A lone tryptophan, set in a helix between a tyrosine and a histidine, marks the binding site on Fur-regulated basic protein A from Paenibacillus. The site also includes a helical stretch rich in glutamates. The binder is an antibody Fv.

Target sequence: MSGRNYWHVYNHIRRRVMDTGKHPERADLLAEFADLQASVVDEGIAEYEIAFGERKGGGNDAEVAE

Starting design: VH: QVQLVQSGAEVKKPGASVKVSCKASGYTFTKYAIHWVRQAPGQGLEWMGYIYIKTNLIKYAQNFQDRVTMTRDTSISTAYMELSRLRSDDTAVYYCARLHLGYPEEDQNVYWGQGTTVTVSS VL: DIVMSQSPSSLSASVGDRVTITCKSSQSLTDDDDEYIPLAWYQQKPGKSPKLLIYWASNRASGVPDRFSGSGSGTDFTLTISSLQPEDFATYYCQQGMNNRTFGQGTKLEIK

A model of the two together, with the target as the first chain:
Amino acid sequence: MSGRNYWHVYNHIRRRVMDTGKHPERADLLAEFADLQASVVDEGIAEYEIAFGERKGGGNDAEVAE
Amino acid sequence: QVQLVQSGAEVKKPGASVKVSCKASGYTFTKYAIHWVRQAPGQGLEWMGYIYIKTNLIKYAQNFQDRVTMTRDTSISTAYMELSRLRSDDTAVYYCARLHLGYPEEDQNVYWGQGTTVTVSS
Amino acid sequence: DIVMSQSPSSLSASVGDRVTITCKSSQSLTDDDDEYIPLAWYQQKPGKSPKLLIYWASNRASGVPDRFSGSGSGTDFTLTISSLQPEDFATYYCQQGMNNRTFGQGTKLEIK
Repeated sequence: MSGRNYWHVYNHIRRRVMDTGKHPERADLLAEFADLQASVVDEGIAEYEIAFGERKGGGNDAEVAE
Repeated sequence: QVQLVQSGAEVKKPGASVKVSCKASGYTFTKYAIHWVRQAPGQGLEWMGYIYIKTNLIKYAQNFQDRVTMTRDTSISTAYMELSRLRSDDTAVYYCARLHLGYPEEDQNVYWGQGTTVTVSS
Repeated sequence: DIVMSQSPSSLSASVGDRVTITCKSSQSLTDDDDEYIPLAWYQQKPGKSPKLLIYWASNRASGVPDRFSGSGSGTDFTLTISSLQPEDFATYYCQQGMNNRTFGQGTKLEIK
């Protein structure tokens, strides 16, 4: 488990969303990746949001600009 | 069209600081990270770090961690990189960029600013 | 950090030649899910910002000529220019996106 980085967190989130249709809660991710600093988990969450956040399924991201 | 427009060239003495700005347009500034990359004359590209604009999550490359500060001002869609305690080997072109390589949807999620030349000399 | 090693550091070639540039990462860029390999290739001409050529190891960016192709997985990646043109004189960089977005040291391509 040691040696994991934000990319592993990112891919874990991506797989969870593919399998269940739902983004895991941050608390569940922190528990799953308890060996990582919270900042590493937050980096993975950020990368997922950039890639798939308001753009998933529709490609409309104008609402976030406010 | 996505644009990243950077501040102008700077000439600095050793020991000083420089702050480079990067004004974004053509996209939702808060949705993405801004990366900073530099290039010394005749040398390769060196990643300095990034700032995720929405949450202010920041990561610095280890070589710069004690001298670099990355900030942003969402009211004017501008990111900043400040490098302190300058030395002659900090002479380089400094770029801001949107760099998102693992993203599935668009082949043009990579955009670079025009670069800012910083010269450090006595 | 993931170290990216490019080879060669420079080369000279003639118009029409096939050119191959390699990039090796210090750890695998292929994870349990290898659908998106976070490896890119850039072209940079003197005085200009880098230009994206290839993303996800093998996908050509929009507007990039068919003569540019990328391949590889794991730790070994290749950029190929199938028939070199005068405008391809430039420096080429690989970049990994798996951790800290580090670049290879670059390959300078000179046209004879």

All structures and outcomes here are computed rather than measured, so read every change in binding as a prediction. Binder residues are labelled heavy or light, and unlabelled residues are the target's. Numbering runs sequentially along each chain. Each variant is compared with the reference, the best design so far.

## Variant 1

Problem: What do heavy P104S, light Y36F and light R101I do to the starting design?

Solution: Predicted binding is weaker. Light R101 in CDR-L3 hydrogen-bonds to Y6, rests against it and forms a salt bridge with E47. Isoleucine does none of this. Heavy S104 also gives up proline's packing on F52, so either loss may contribute.

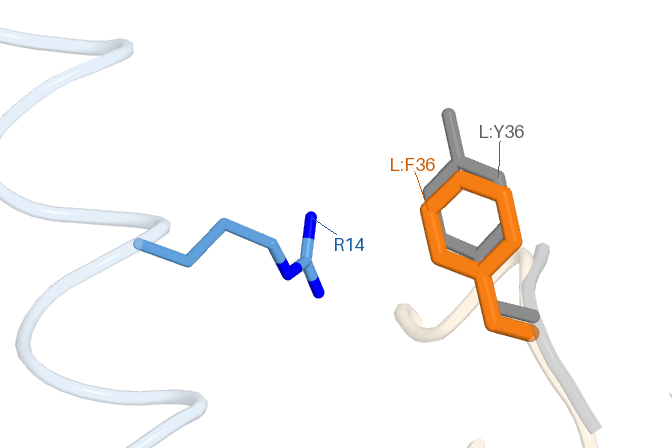
Light Y36F near R14, with the old side chain gray, the new one orange and the target blue. The close-ups each come from a single predicted structure, whose polar contacts are dashed; the text counts only contacts that most of the models share.

## Variant 2

Problem: How do heavy G102R, light D33N and light N100T fare?

Solution: Predicted binding is about the same, and the reference stays. Heavy position 102 loses its backbone hydrogen bond to Y10, and light position 33 its salt bridge to R14. The binder shifts, with heavy Y50 switching from E43 to E47 and heavy A33 meeting I50, which may compensate.

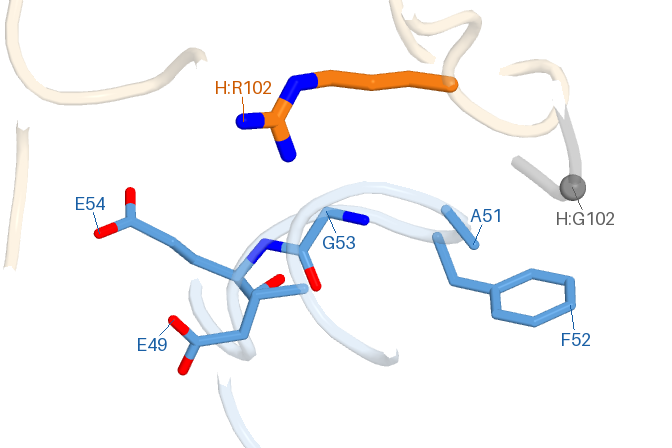
Heavy G102R near A51, F52 and G53, with the old binder overlaid on the new pose.

## Variant 3

Problem: What follows from heavy G102V, heavy D107N and light P38L?

Solution: The variant outperforms in silico and becomes the reference. In a shifted pose, heavy V102 in CDR-H3 trades glycine's backbone hydrogen bond for packing against W7 and Y10, plausibly a good match of nonpolar surfaces. Light L38 stays against W7, while heavy N107 makes no lasting contact. New polar contacts reach W7, H8 and E54, so no single edit can take the credit.

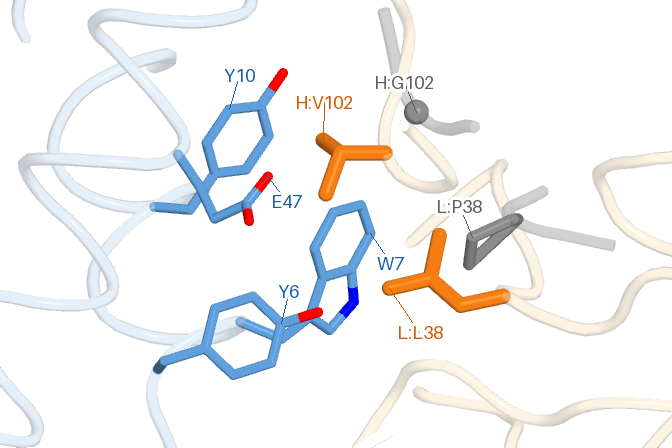
Heavy G102V and light P38L with Y6, W7, Y10 and E47.

## Variant 4

Problem: Do heavy Y52D, light D33P and light R101G help or hurt?

Solution: Predicted binding is far weaker, with no reliable pose. In the reference, heavy Y52 in CDR-H2 lies against A46 and I50 and hydrogen-bonds to E49, while light R101 pairs with E43 and E47. Adding a negative charge and removing a positive one probably suits this acidic helix poorly.

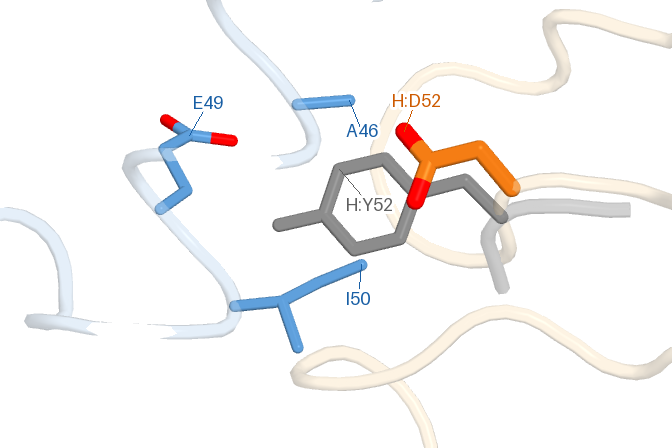
Heavy Y52D with A46, E49 and I50, overlaid on the reference pose.

## Variant 5

Problem: What is the effect of heavy Y52F, heavy K54R and heavy H100Y?

Solution: The variant underperforms in silico. Heavy F52 still packs against the helix but lacks the hydroxyl that bonds to E49. Heavy R54 keeps the E49 salt bridge and loses the one to E54. These losses may outweigh heavy Y100's new hydrogen bond to the A51 backbone.

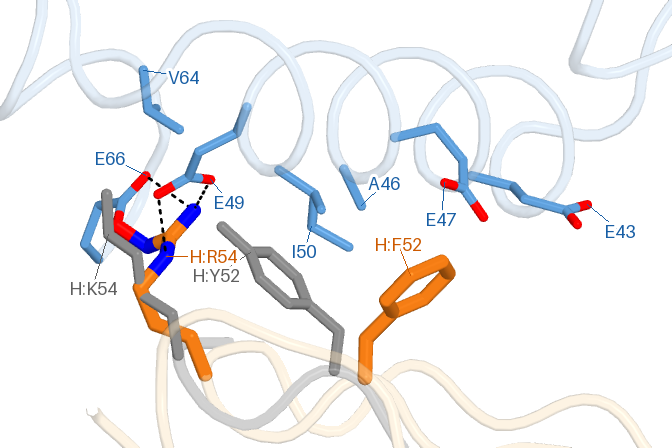
Heavy Y52F and heavy K54R with A46, E47, E49 and I50.

## Variant 6

Problem: How does the design respond to heavy K54N, heavy E105I and light R101W?

Solution: It is far less likely to bind, by the model. Two positive charges disappear, along with their salt bridges to E43, E47, E49 and E54. Light W101 only grazes Y6, and the binder shifts. Lost charge pairing is a likely cause.

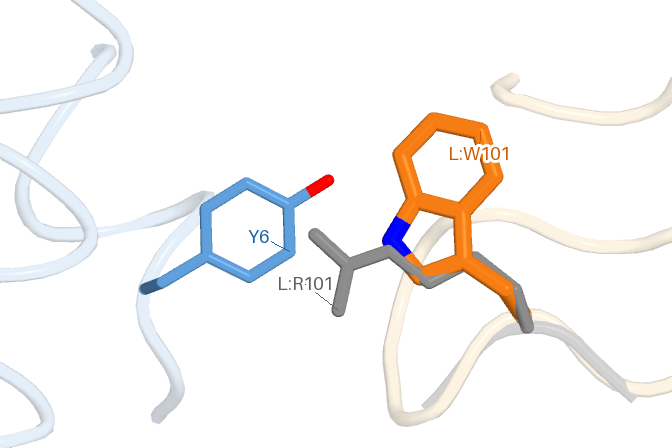
Light R101W near Y6, with the old binder overlaid on the new pose.

## Variant 7

Problem: What happens with heavy Y52W, heavy E105M and light L38W?

Solution: The variant underperforms by a wide margin in silico. No trustworthy pose emerges, so the cause is uncertain. Tryptophan may be too bulky where heavy Y52 meets A46 and I50, or where light L38 meets W7.

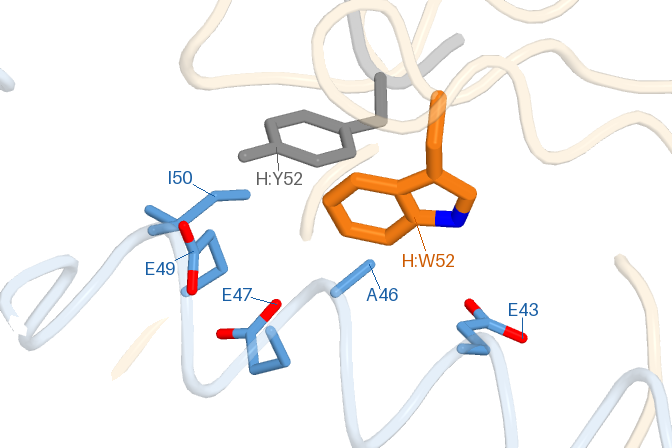
Heavy Y52W with A46, E49 and I50.

## Variant 8

Problem: Where do heavy Y52N, light M98L and light R101H leave the design?

Solution: Predicted binding is much weaker, and the model cannot place the binder with confidence. Asparagine lacks the ring that covers A46 and I50. Histidine, shorter than arginine and mostly neutral, is unlikely to preserve the salt bridges to E43 and E47.

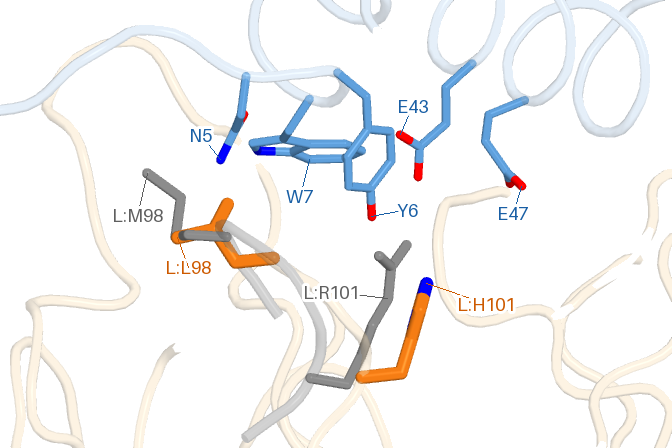
Light M98L and light R101H with N5, Y6, W7, E43 and E47.

## Variant 9

Problem: How do heavy K31R, heavy H100P and light R101L compare with the reference?

Solution: By the model, the variant is less likely to bind. Light L101 loses arginine's hold on Y6, E43 and E47, and heavy P100 only brushes I50, where histidine packs. Heavy R31 makes glancing contacts that apparently cannot compensate.

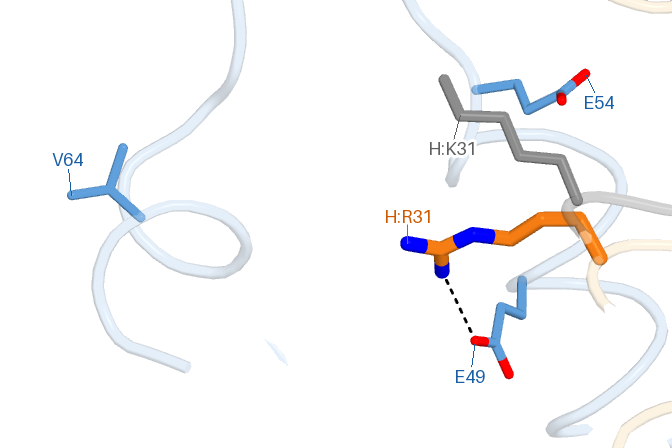
Heavy K31R with E49, E54 and V64.

## Variant 10

Problem: What comes of heavy H100L, heavy V102L and light E35Q?

Solution: Predicted binding weakens. Heavy L102 keeps W7 and Y10 and adds E47, so the cost may lie elsewhere. Heavy L100 has little contact with I50, and neutral light Q35 loses the salt bridge to R14.

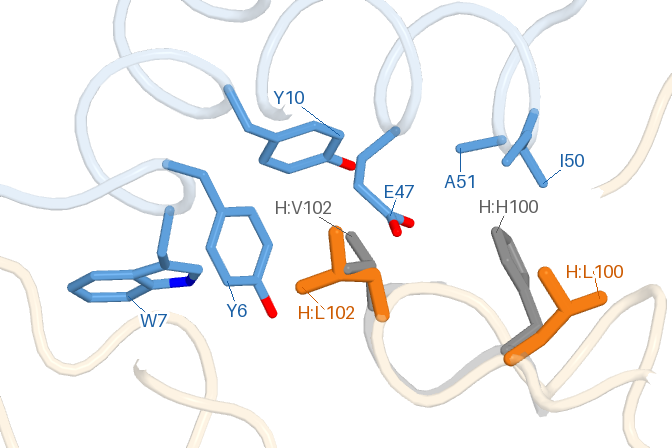
Heavy V102L and heavy H100L with W7, Y10, E47 and I50.

## Variant 11

Problem: What does the model make of heavy Y52R, heavy K54V and light L38A?

Solution: It rates binding far less likely and finds no dependable pose. The edits remove the ring against A46 and I50, the lysine paired with E49 and E54, and most of a side chain touching W7. Arginine's charge, though complementary to the helix, seems insufficient to cover these losses.

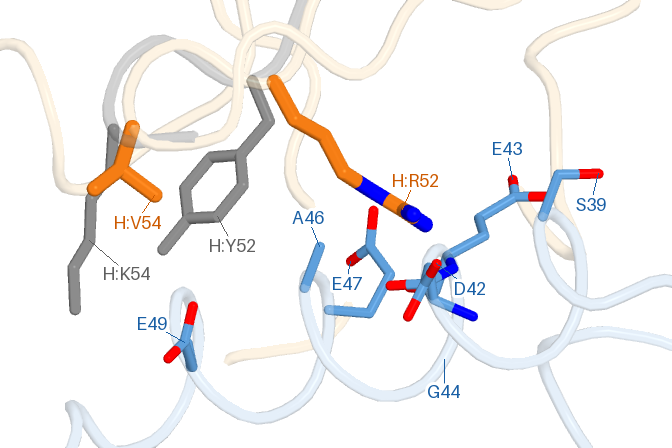
Heavy Y52R and heavy K54V with E43, A46, E47 and E49, overlaid on the reference pose.

## Variant 12

Problem: What results from heavy Y103R, light E35L and light Y36R?

Solution: The variant roughly ties in silico and is not kept. Heavy R103 packs against A51 and F52 and bonds to the A51 backbone, where tyrosine only skims A51. Light R36 still meets W7, but light L35 loses the R14 salt bridge. Gains and losses may cancel.

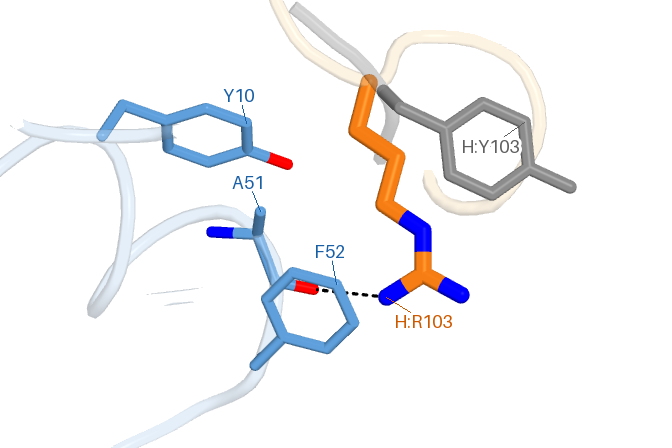
Heavy Y103R with Y10, A51 and F52.

## Variant 13

Problem: How do heavy Y103F, light D34E and light L38V perform?

Solution: Predicted binding is essentially unchanged, so the reference stands. Heavy F103 settles against A51 and F52, and light V38 still touches W7. Light E34 exchanges hydrogen bonds to W7 and N11 for salt bridges to R14 and R15. The contacts do not show why this brings no net gain.

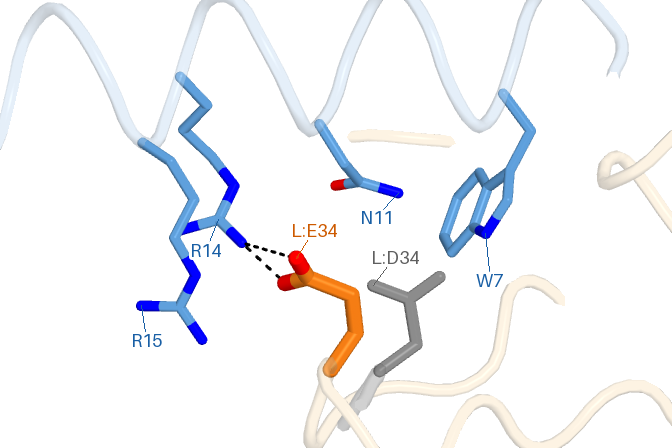
Light D34E with W7, N11, R14 and R15.

## Variant 14

Problem: What do heavy N56G, heavy N109R and light M98F change?

Solution: Predicted binding is stronger, making this the new reference. Heavy R109 reaches E63 in the acidic tail, where asparagine has no stable contact. Light F98 keeps the backbone bond to N5 and sets an aromatic ring against W7, while heavy G56 stays off the target. As the pose shifts, heavy V102 gains Y6 and heavy Y103 gains F52. Any of these changes may contribute.

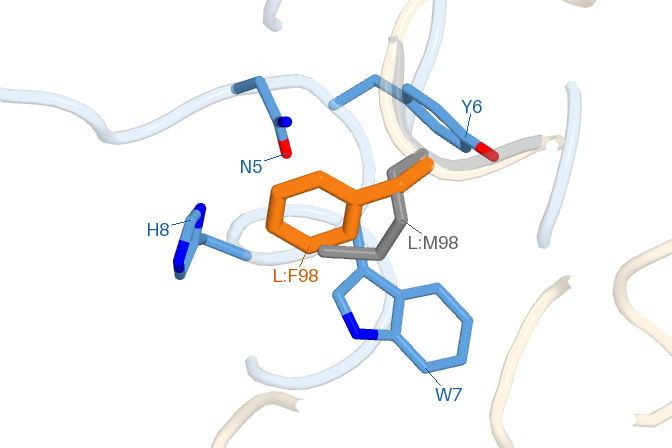
Light M98F with N5, Y6, W7 and H8, with the old binder overlaid on the new pose.

## Variant 15

Problem: What is the outcome of heavy K31R, heavy H100R and heavy L101R?

Solution: The variant greatly underperforms in silico. Heavy R100 loses I50, although heavy R101 now touches it and heavy R31 adds a salt bridge to E54. Heavy V102 leaves Y6 and heavy Y103 leaves A51, suggesting that the adjacent arginines disturb CDR-H3.

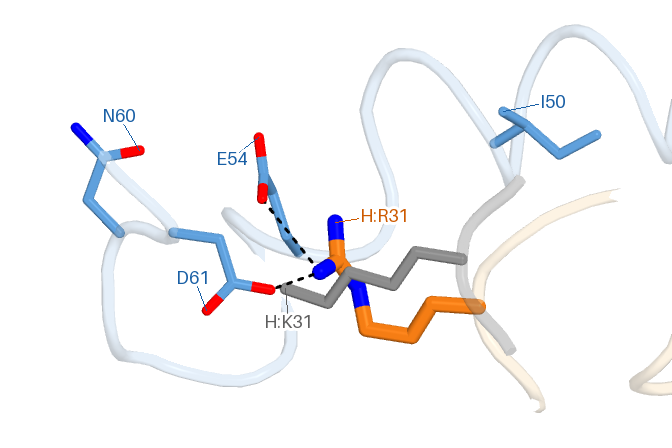
Heavy K31R with I50, E54, N60 and D61.

## Variant 16

Problem: How do heavy H100R and heavy L101R fare alongside light G97S?

Solution: Predicted binding is far weaker. Light S97 preserves the backbone bond to Y6, and heavy R101 bonds to N60 and the I50 backbone. However, heavy R100 and heavy Y32 both lose I50, and CDR-H3 again loses packing on Y6 and A51. The new polar bonds seem a poor substitute.

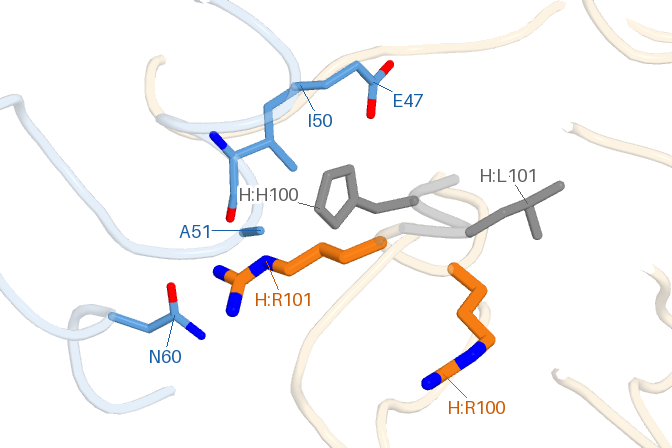
Heavy H100R and heavy L101R with E47, I50, A51 and N60.

## Variant 17

Problem: What if heavy P104T accompanies heavy H100R and heavy L101R?

Solution: Binding is less likely, by the model. In a shifted pose, heavy R100 pairs with D61 and heavy R101 with E43. Meanwhile heavy Y50 loses its bond to E43, heavy R98 swaps E63 for D61, and heavy Y103 leaves A51. The new salt bridges appear to come at the expense of existing contacts.

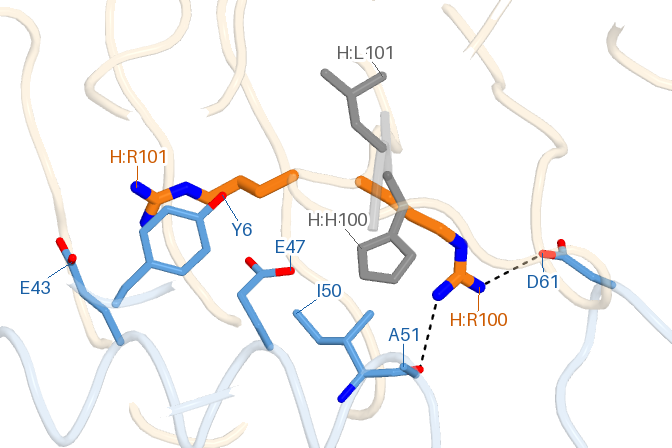
Heavy H100R and heavy L101R with Y6, E43, E47, I50 and D61.

## Variant 18

Problem: What follows from heavy Y50H, heavy Y52G and heavy R109Y?

Solution: Predicted binding is much weaker, with no credible pose. The edits remove the tyrosines that bond to E43 and E49 and the arginine beside E63. Glycine also leaves no side chain to cover A46 and I50, which probably adds to the loss.

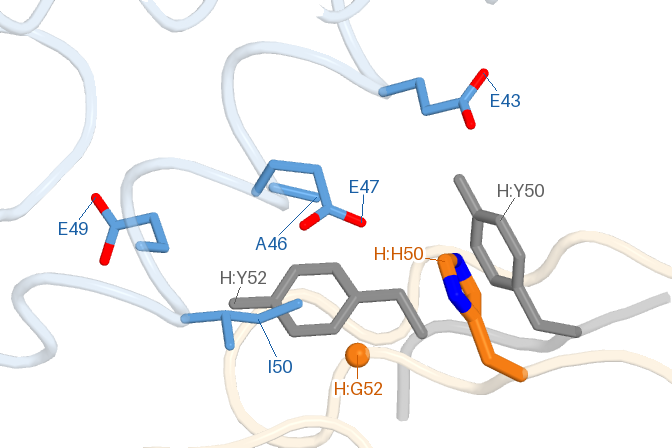
Heavy Y52G and heavy Y50H with E43, A46, E49 and I50.

## What the target wants

Variant 14 is the best design overall. It carries heavy N56G, heavy G102V, heavy D107N, heavy N109R, light P38L and light M98F. Its predicted binding is far stronger than the starting design's, and its interface is modelled with moderate confidence.

Final design: VH: QVQLVQSGAEVKKPGASVKVSCKASGYTFTKYAIHWVRQAPGQGLEWMGYIYIKTGLIKYAQNFQDRVTMTRDTSISTAYMELSRLRSDDTAVYYCARLHLVYPEENQRVYWGQGTTVTVSS VL: DIVMSQSPSSLSASVGDRVTITCKSSQSLTDDDDEYILLAWYQQKPGKSPKLLIYWASNRASGVPDRFSGSGSGTDFTLTISSLQPEDFATYYCQQGFNNRTFGQGTKLEIK

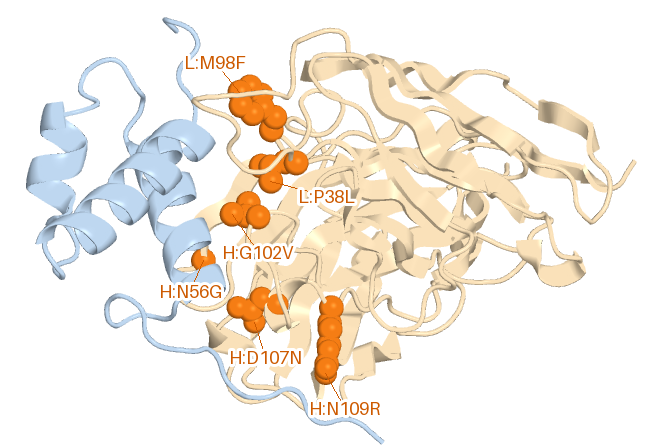
The final complex, with the target pale blue, the binder pale orange and side chains that differ from the start as orange spheres.

Around Y6, W7 and Y10, the predictions favor nonpolar packing from heavy V102, light L38 and light F98. Along the acidic helix, they favor tyrosines that both pack and hydrogen-bond, heavy Y50 and heavy Y52, together with positive charges at heavy K54 and light R101. Heavy H100 covers I50, and heavy R109 extends the interface to the acidic tail. Heavy position 103 and light positions 34 to 36 appear more tolerant.

Because the edits come in groups, each position's role is an inference. Still, every variant that replaces heavy Y52, heavy K54, heavy H100 or light R101 underperforms in silico. The predictions favor keeping those four and avoiding paired arginines at heavy positions 100 and 101, however acidic the nearby surface.